The target is Bgt-51729, from Blumeria graminis.

Target sequence: MKFLGAASTGAITSLLLLVPAALGTQVYTCYRSQPLSKALIDDLARYATADQVYENDPGYGDRQVHKTHRFSKNKDATGSVDYLIQIVGPQNTIMVFEYSSHSWLECPLS

Starting binder, a 71-residue minibinder: DPDEEKRRKLVRILISRIYPIAKENPTPRTVRILIKIVEEFMKEVPLSKSERRNLSRLADALRDTLKELSQ

The predicted pose of the binder on its target:
């Protein structure tokens, strides 16, 4: 399958059109680790507090982050995965991030 | 702004499609294609500073995955 346009818009549209039919229970899909259930994240978000936003945090200097919660889960016997929950914007939207490759990568809800 | 909201949704959709492809039986060719898609998206879409940083970090993570596959 070729992308359809002269511009990358065709490639983006083609990627979106290949979306499989969704879904059942919503999960946060992370880059390396297993999906996180929405119920788990909703529970953990209750622990979020108005803590410092560090320079390497998502949204630093750009987005208003009201509260954060940081937690870890075991990956295997050799290590753990660090996560960050942010409560952002006027509607208190929950955003979830996995720490991978020296930075926070978003885990979108899907 | 409605255009900003559509952009945020498009970014989240892009990421949510890239992650399964990068995780499930990735090959060097597949990962190079994903990197190209992210880079082209960043060229064509007017992103906020935060969104551009996040997608740049995703491209870097894909490069790390490519490096791992080459070992």
């Amino acid at each position: 399958m070729k992308f359809l346009g002269a511009a990358s818009t065709g490639a983006i549209t083609s990627l979106l059109l290949l979306v499989p039919a969704a879904l059942g229970t919503q999960v946060y899909t992370c880059y390396r680790s297993q999906p996180l259930s929405k119920a788990l994240i909703d529970d953990l978000a209750r622990y979020a507090t108005a803590d410092q936003v560090y320079e390497n945090d998502p949204g630093y200097g750009d987005r208003q982050v009201h509260k954060t919660h940081r937690f870890s889960k075991n990956k295997d016997a050799t290590g753990s995965v660090d996560y960050l929950i942010q409560i952002v914007g006027p509607q208190n939207t929950i955003m979830v991030f996995e720490y991978s490759s020296h930075s926070w990568l978003e885990c979108p809800l899907s | 702004d409605p255009d900003e909201e559509k952009r945020r949704k498009l970014v989240r959709i892009l990421i949510s499609r890239i992650y399964p492809i990068a995780k499930e039986n990735p090959t060097p060719r597949t990962v190079r294609i994903l990197i190209k898609i992210v880079e082209e998206f960043m060229k064509e879409v007017p992103l906020s500073k935060s969104e551009r940083r996040n997608l740049s970090r995703l491209a870097d993570a894909l490069r790390d995955t490519l490096k791992e596959l080459s070992q």

Every structure and every effect on binding described here is predicted by computation, and none is measured.

The first step is K9→A, in helix 1 of the binder, and predicted binding is improved. Neither the lysine nor the alanine makes a lasting contact with the target. Elsewhere on the helix, binder R17 gains a hydrogen bond to the backbone of target L18. Alanine favors helices and removes a positive charge from a very basic stretch, so the benefit may be indirect. The variant becomes the parent sequence, the best design so far, on which the next change is made and against which it is judged.

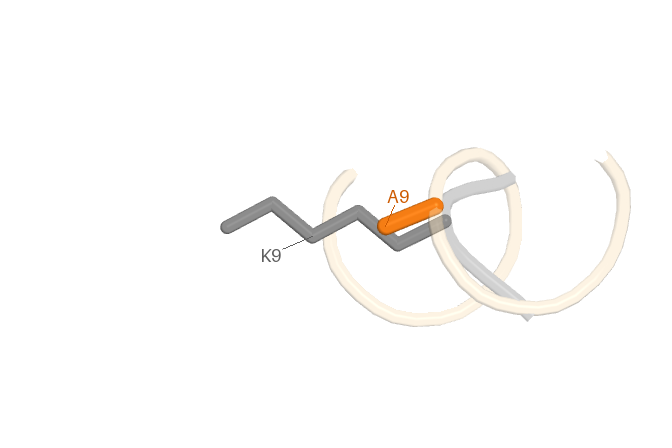
K9→A, with no target residue near enough to draw; close-ups show the old side chain in gray, the new one in orange and target residues in blue. Dashes in these pictures mark polar contacts in a single prediction; the text goes by what most predictions agree on, which may be fewer bonds.

With P20→R, further along helix 1, predicted binding is essentially unchanged. Neither proline nor arginine engages the target steadily here. Binder R17, R53 and R57 lose their hydrogen bonds to the target backbone at L18, E55 and N56, respectively, which suggests that these bonds can lapse at little cost. The parent sequence keeps its proline.

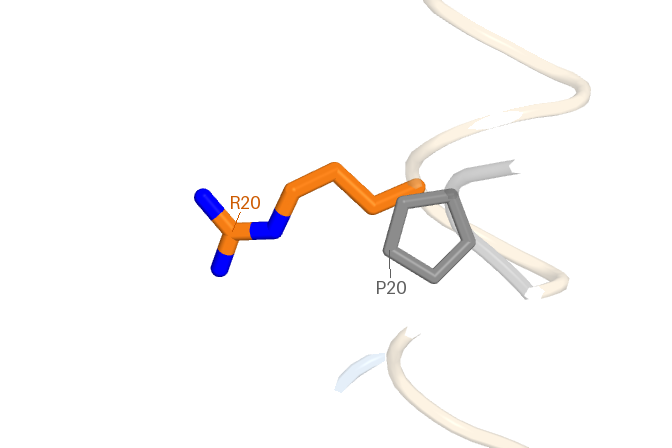
P20→R, with no target residue close enough to appear.

S50→G, near the start of helix 3, lowers predicted affinity. The binder's serine packs against target D62 and also hydrogen-bonds to it through its own backbone. Glycine preserves the backbone bond but has no side chain to pack. That loss, perhaps together with the greater flexibility of glycine, is the likely cost, and the serine stays.

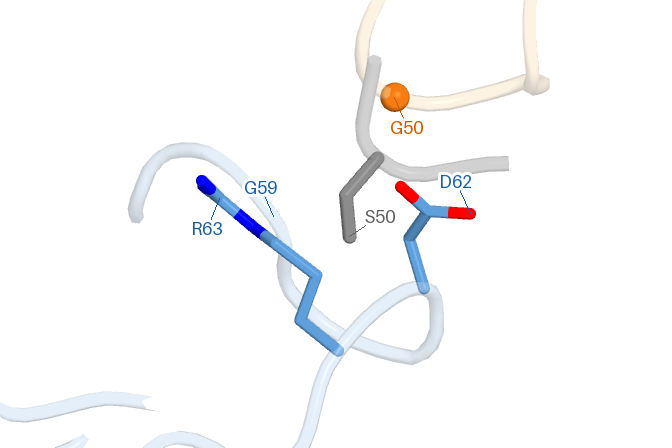
S50→G beside target G59, D62 and R63.

The next step combines R12→N/I13→Y in helix 1, and predicted affinity decreases sharply. Binder R12 forms a salt bridge with target E106 and rests against target P108. The shorter, neutral asparagine keeps only the P108 contact. At position 13, isoleucine just grazes target L16 and V19, whereas tyrosine packs against L16 and hydrogen-bonds to its backbone. On helix 3, binder R53 loses its bond to target E55, and R57 its bonds to target N56. The tyrosine's new contacts do not rescue the pair, although its own effect cannot be separated out. Neither change is kept.

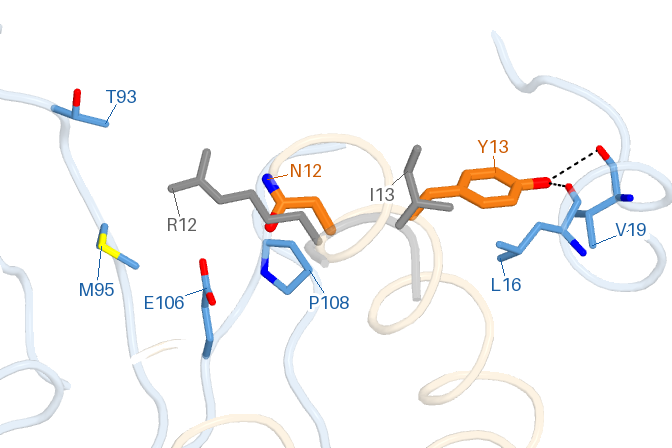
R12→N/I13→Y among target L16, V19, T93, M95, E106 and P108.

R12→N/D64→S also gives a much lower predicted affinity. The salt bridge to target E106 disappears again. In helix 3, binder D64 hydrogen-bonds to target S101, and the shorter serine makes no stable contact. The bonds from binder R53 and R57 are lost as in the previous step. Since both variants share R12→N, losing the long, positive side chain is a plausible common cause, but that change is never tested alone. The parent sequence is retained.

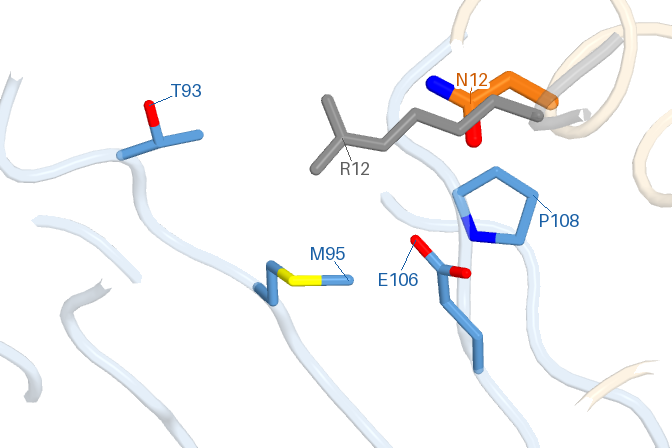
R12→N with target T93, M95, E106 and P108.

Predicted binding is reduced by L14→F, in helix 1. Neither side chain has a persistent contact with the target, yet binder R17 and R53 lose their bonds to the backbone of target L18 and E55. Those bonds also lapse with P20→R, without a penalty, so the contacts do not explain the result. The larger ring may disturb the binder's own packing. Leucine remains.

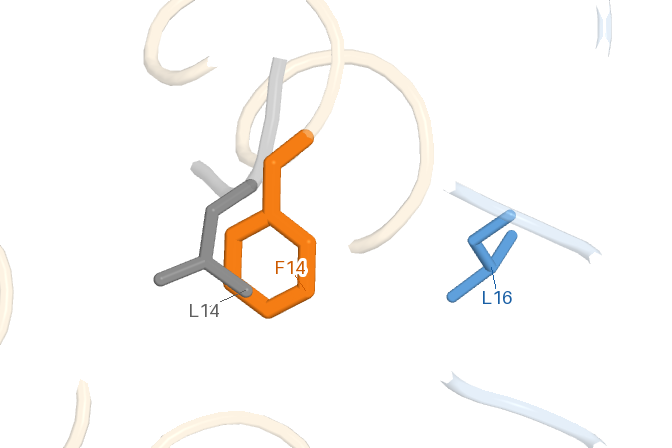
L14→F near target L16.

With K23→E/L58→F, in helices 1 and 3, predicted affinity falls steeply. In the parent sequence, binder K23 hydrogen-bonds to the backbone of target C30 and S33 and lies against Y31 and R32, while binder L58 packs on the same Y31. The variant cannot be placed on the target with confidence, so its contacts are unknown. Glutamate cannot donate hydrogen bonds to backbone carbonyls as lysine does, and phenylalanine may crowd the target's tyrosine. Either could be responsible, and both are discarded.

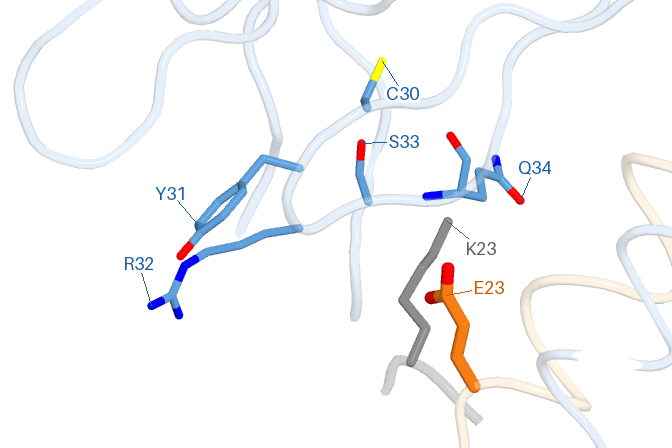
K23→E alongside target C30, Y31, R32, S33 and Q34.

Y19→F/R53→Y is far inferior by the predicted score. Binder Y19, in helix 1, packs against target T29, C30, Y31 and E106 and hydrogen-bonds to the E106 backbone. Phenylalanine stays against T29, C30 and Y31 and reaches L105 and P108, but it lacks the hydroxyl and the bond is gone. In helix 3, binder R53 trades its bond to the target E55 backbone for a tyrosine that only brushes target S103.

Around them, binder S16 and A22 gain packing on target P108 and Y31, respectively, while binder K23 leaves target R32 and binder R57 loses its bonds to target N56. The added packing apparently cannot replace the polar contacts, though the loss cannot be assigned to one change. The pair is dropped.

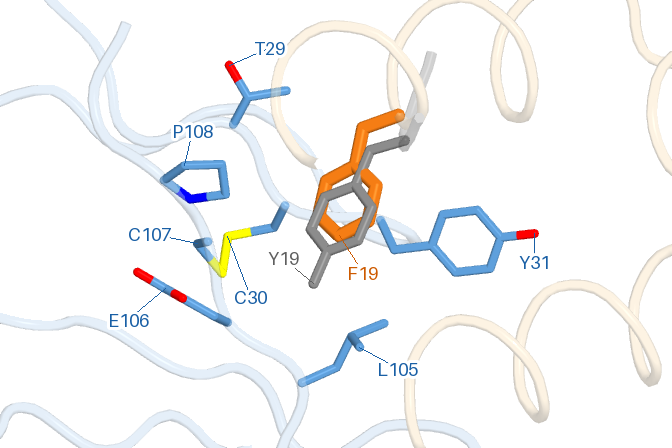
Y19→F with target T29, C30, Y31 and L105 through P108.

A large decrease in predicted affinity follows A22→N/R57→M. Binder A22, in helix 1, sits at the very edge of contact with target Y31. Binder R57, in helix 3, hydrogen-bonds to both the side chain and the backbone of target N56 and packs against S103. No reliable arrangement of the complex emerges for the variant. Methionine keeps much of arginine's length but none of its side-chain donors, and asparagine may be too large or polar beside the tyrosine ring. The parent sequence stands.

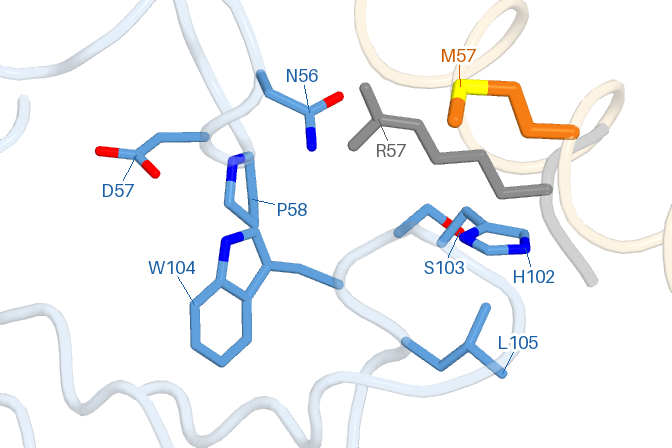
R57→M, overlaid on the parent's pose, near target N56, D57, P58 and H102 through L105.

For T65→R, in helix 3, predicted affinity is lower. The binder's threonine hydrogen-bonds to target Y31, whereas arginine makes only glancing contact with it. The target-backbone bonds of binder R17, R53 and R57 also vanish. A short hydroxyl-bearing side chain seems better matched to this spot than a long one, particularly one that brings positive charge near target R32. Threonine is kept.

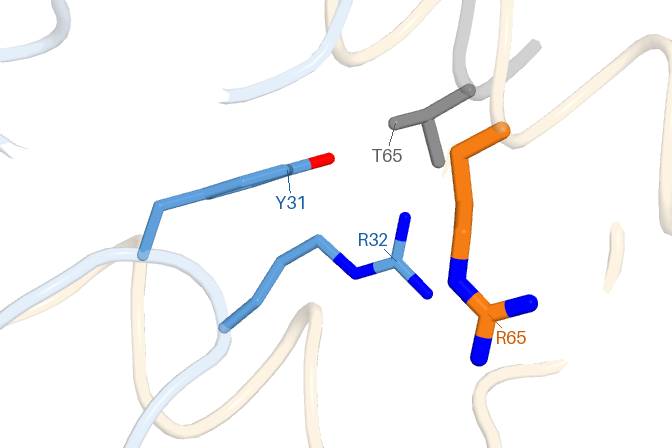
T65→R next to target Y31 and R32.

A22→V/T65→F greatly reduces predicted binding. Both binder positions border target Y31, the alanine lightly and the threonine through its hydrogen bond. The variant's placement on the target is too uncertain to yield contacts. Both replacements add bulk, and phenylalanine cannot supply the threonine's bond, so crowding and lost hydrogen bonding are reasonable suspects. Neither change goes forward.

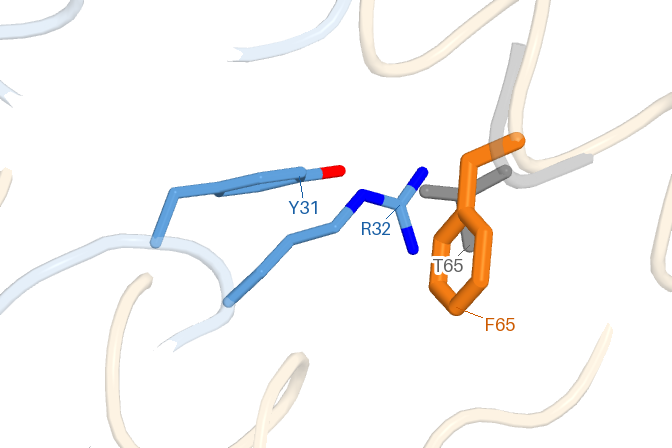
T65→F, superimposed on the parent's pose, with target Y31 and R32.

With R17→A/I37→A, in helices 1 and 2, predicted affinity increases. Binder R17 gives up its hydrogen bond to the backbone of target L18, and the alanine has no regular contact. Position 37 makes none before or after. Meanwhile, binder I15 gains packing against target E106. Smaller side chains may let helix 1 settle differently, but neither change can be credited alone. The R17 bond is evidently dispensable in this combination, and the variant becomes the parent sequence.

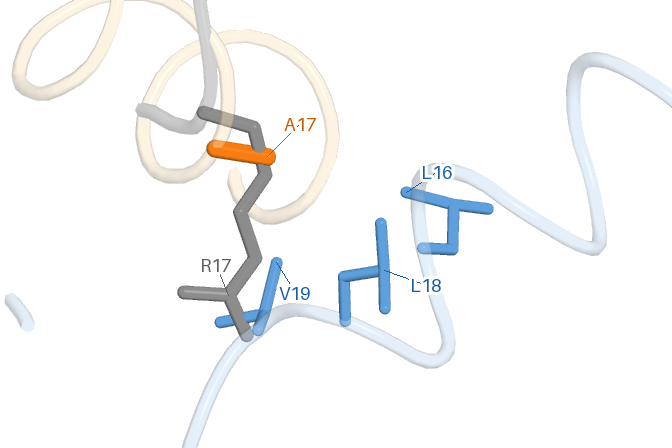
R17→A beside target L16, L18 and V19.

D64→Q, in helix 3, decreases predicted affinity. In the current parent sequence, binder D64 makes only marginal contact with target S101, and glutamine does the same. The contacts therefore offer no explanation. Removing a negative charge may matter, but that remains conjecture. The aspartate is retained.

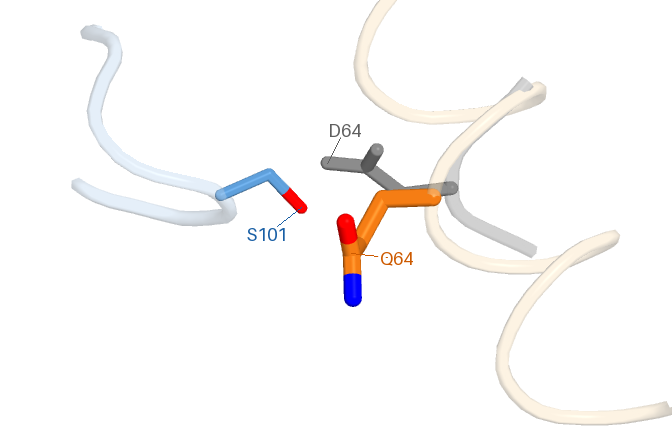
D64→Q near target S101.

Predicted affinity is far lower with L58→N/A61→R, both in helix 3. Binder L58 packs against target Y31. Binder A61 packs against target Y31 and L105, and its backbone hydrogen-bonds to Y31. The variant has no dependable modelled position on the target. Asparagine takes away a hydrophobic partner of the ring, while arginine probably cannot fit where a methyl group lies so close to the target. Both changes are set aside.

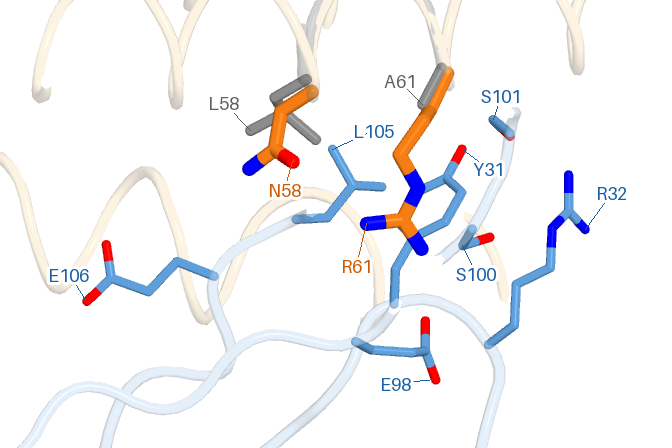
L58→N/A61→R, laid over the parent's pose, with target Y31, R32, E98, S100, S101, L105 and E106.

K49→P, at the beginning of helix 3, improves predicted binding. Lysine and proline alike scarcely reach target D62, and the differences appear among their neighbors. Binder S50 now packs against target G59, binder R53 hydrogen-bonds to the backbone of target Y60, and binder N54 packs against target P58. Proline is well tolerated in the first turn of a helix, and its rigidity may hold these residues toward the target loop. This variant is the new parent sequence.

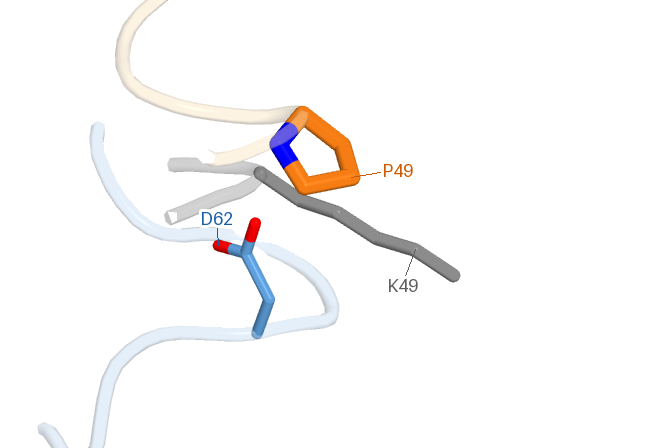
K49→P beside target D62.

P20→R is then made on this parent sequence, and predicted binding is strongly reduced. The proline has no steady contact, whereas the arginine now hydrogen-bonds to target S110. Binder S50 gains packing on target D62 and a bond to R63, and binder T65 gains a bond to target R32. However, binder I13, I15 and S50 lose their packing on target L16, E106 and G59, respectively.

The same change is neutral on the earlier parent, so its effect depends on the surrounding sequence. It may undo a fit established by the intervening changes, since the lost I15 and S50 contacts arrive with them. Proline stays.

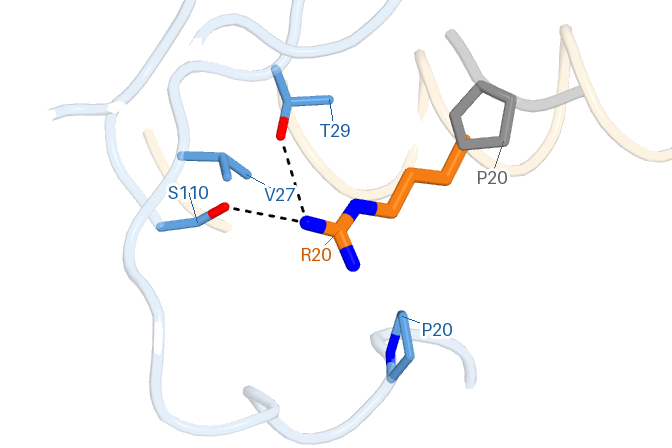
Binder P20→R among target P20, V27, T29 and S110.

The best design overall carries K9→A/R17→A/I37→A/K49→P. Its predicted binding is greatly improved over the start, and its interface is modelled with confidence.

Final binder: DPDEEKRRALVRILISAIYPIAKENPTPRTVRILIKAVEEFMKEVPLSPSERRNLSRLADALRDTLKELSQ

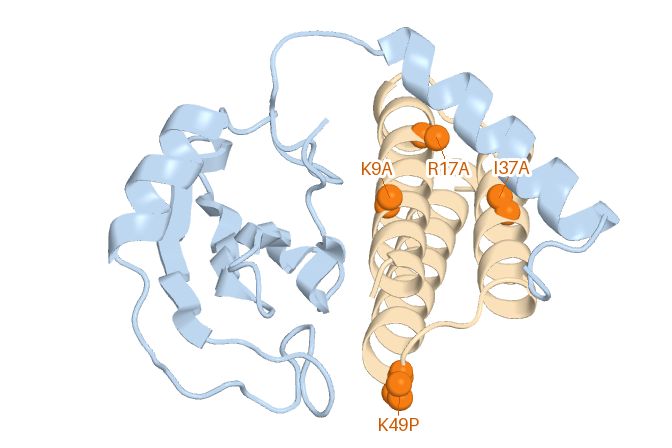
The final complex, with the target in pale blue, the binder in pale orange and side chains that differ from the start as orange spheres.

The predictions favor a binder that encloses target Y31 between helices 1 and 3. This calls for a tyrosine at binder position 19 that also bonds to the target E106 backbone, a lysine at 23 for the backbone of target C30 and S33, aliphatic side chains at 58 and 62, small ones at 22 and 61, and a short hydrogen-bonding one at 65. Apart from T65, these preferences rest on paired changes or on modelled contacts alone.

Around that center, the favored design keeps R12 and I15 against target P108 and E106, I13 on target L16 and V19, R57 on target N56, and E68 paired with target R32. P49 and S50 present helix 3 to the target loop from P58 to D62. Aspartate is preferred at 64 and leucine at 14, for reasons the contacts leave open.

The predictions argue against adding bulk around target Y31, removing the polar groups that anchor the interface, and placing arginine at binder position 20 in the improved sequence. A new hydrogen bond is no guarantee of higher predicted affinity. Here the gains come from alanine and proline at peripheral positions, with the central contacts left intact.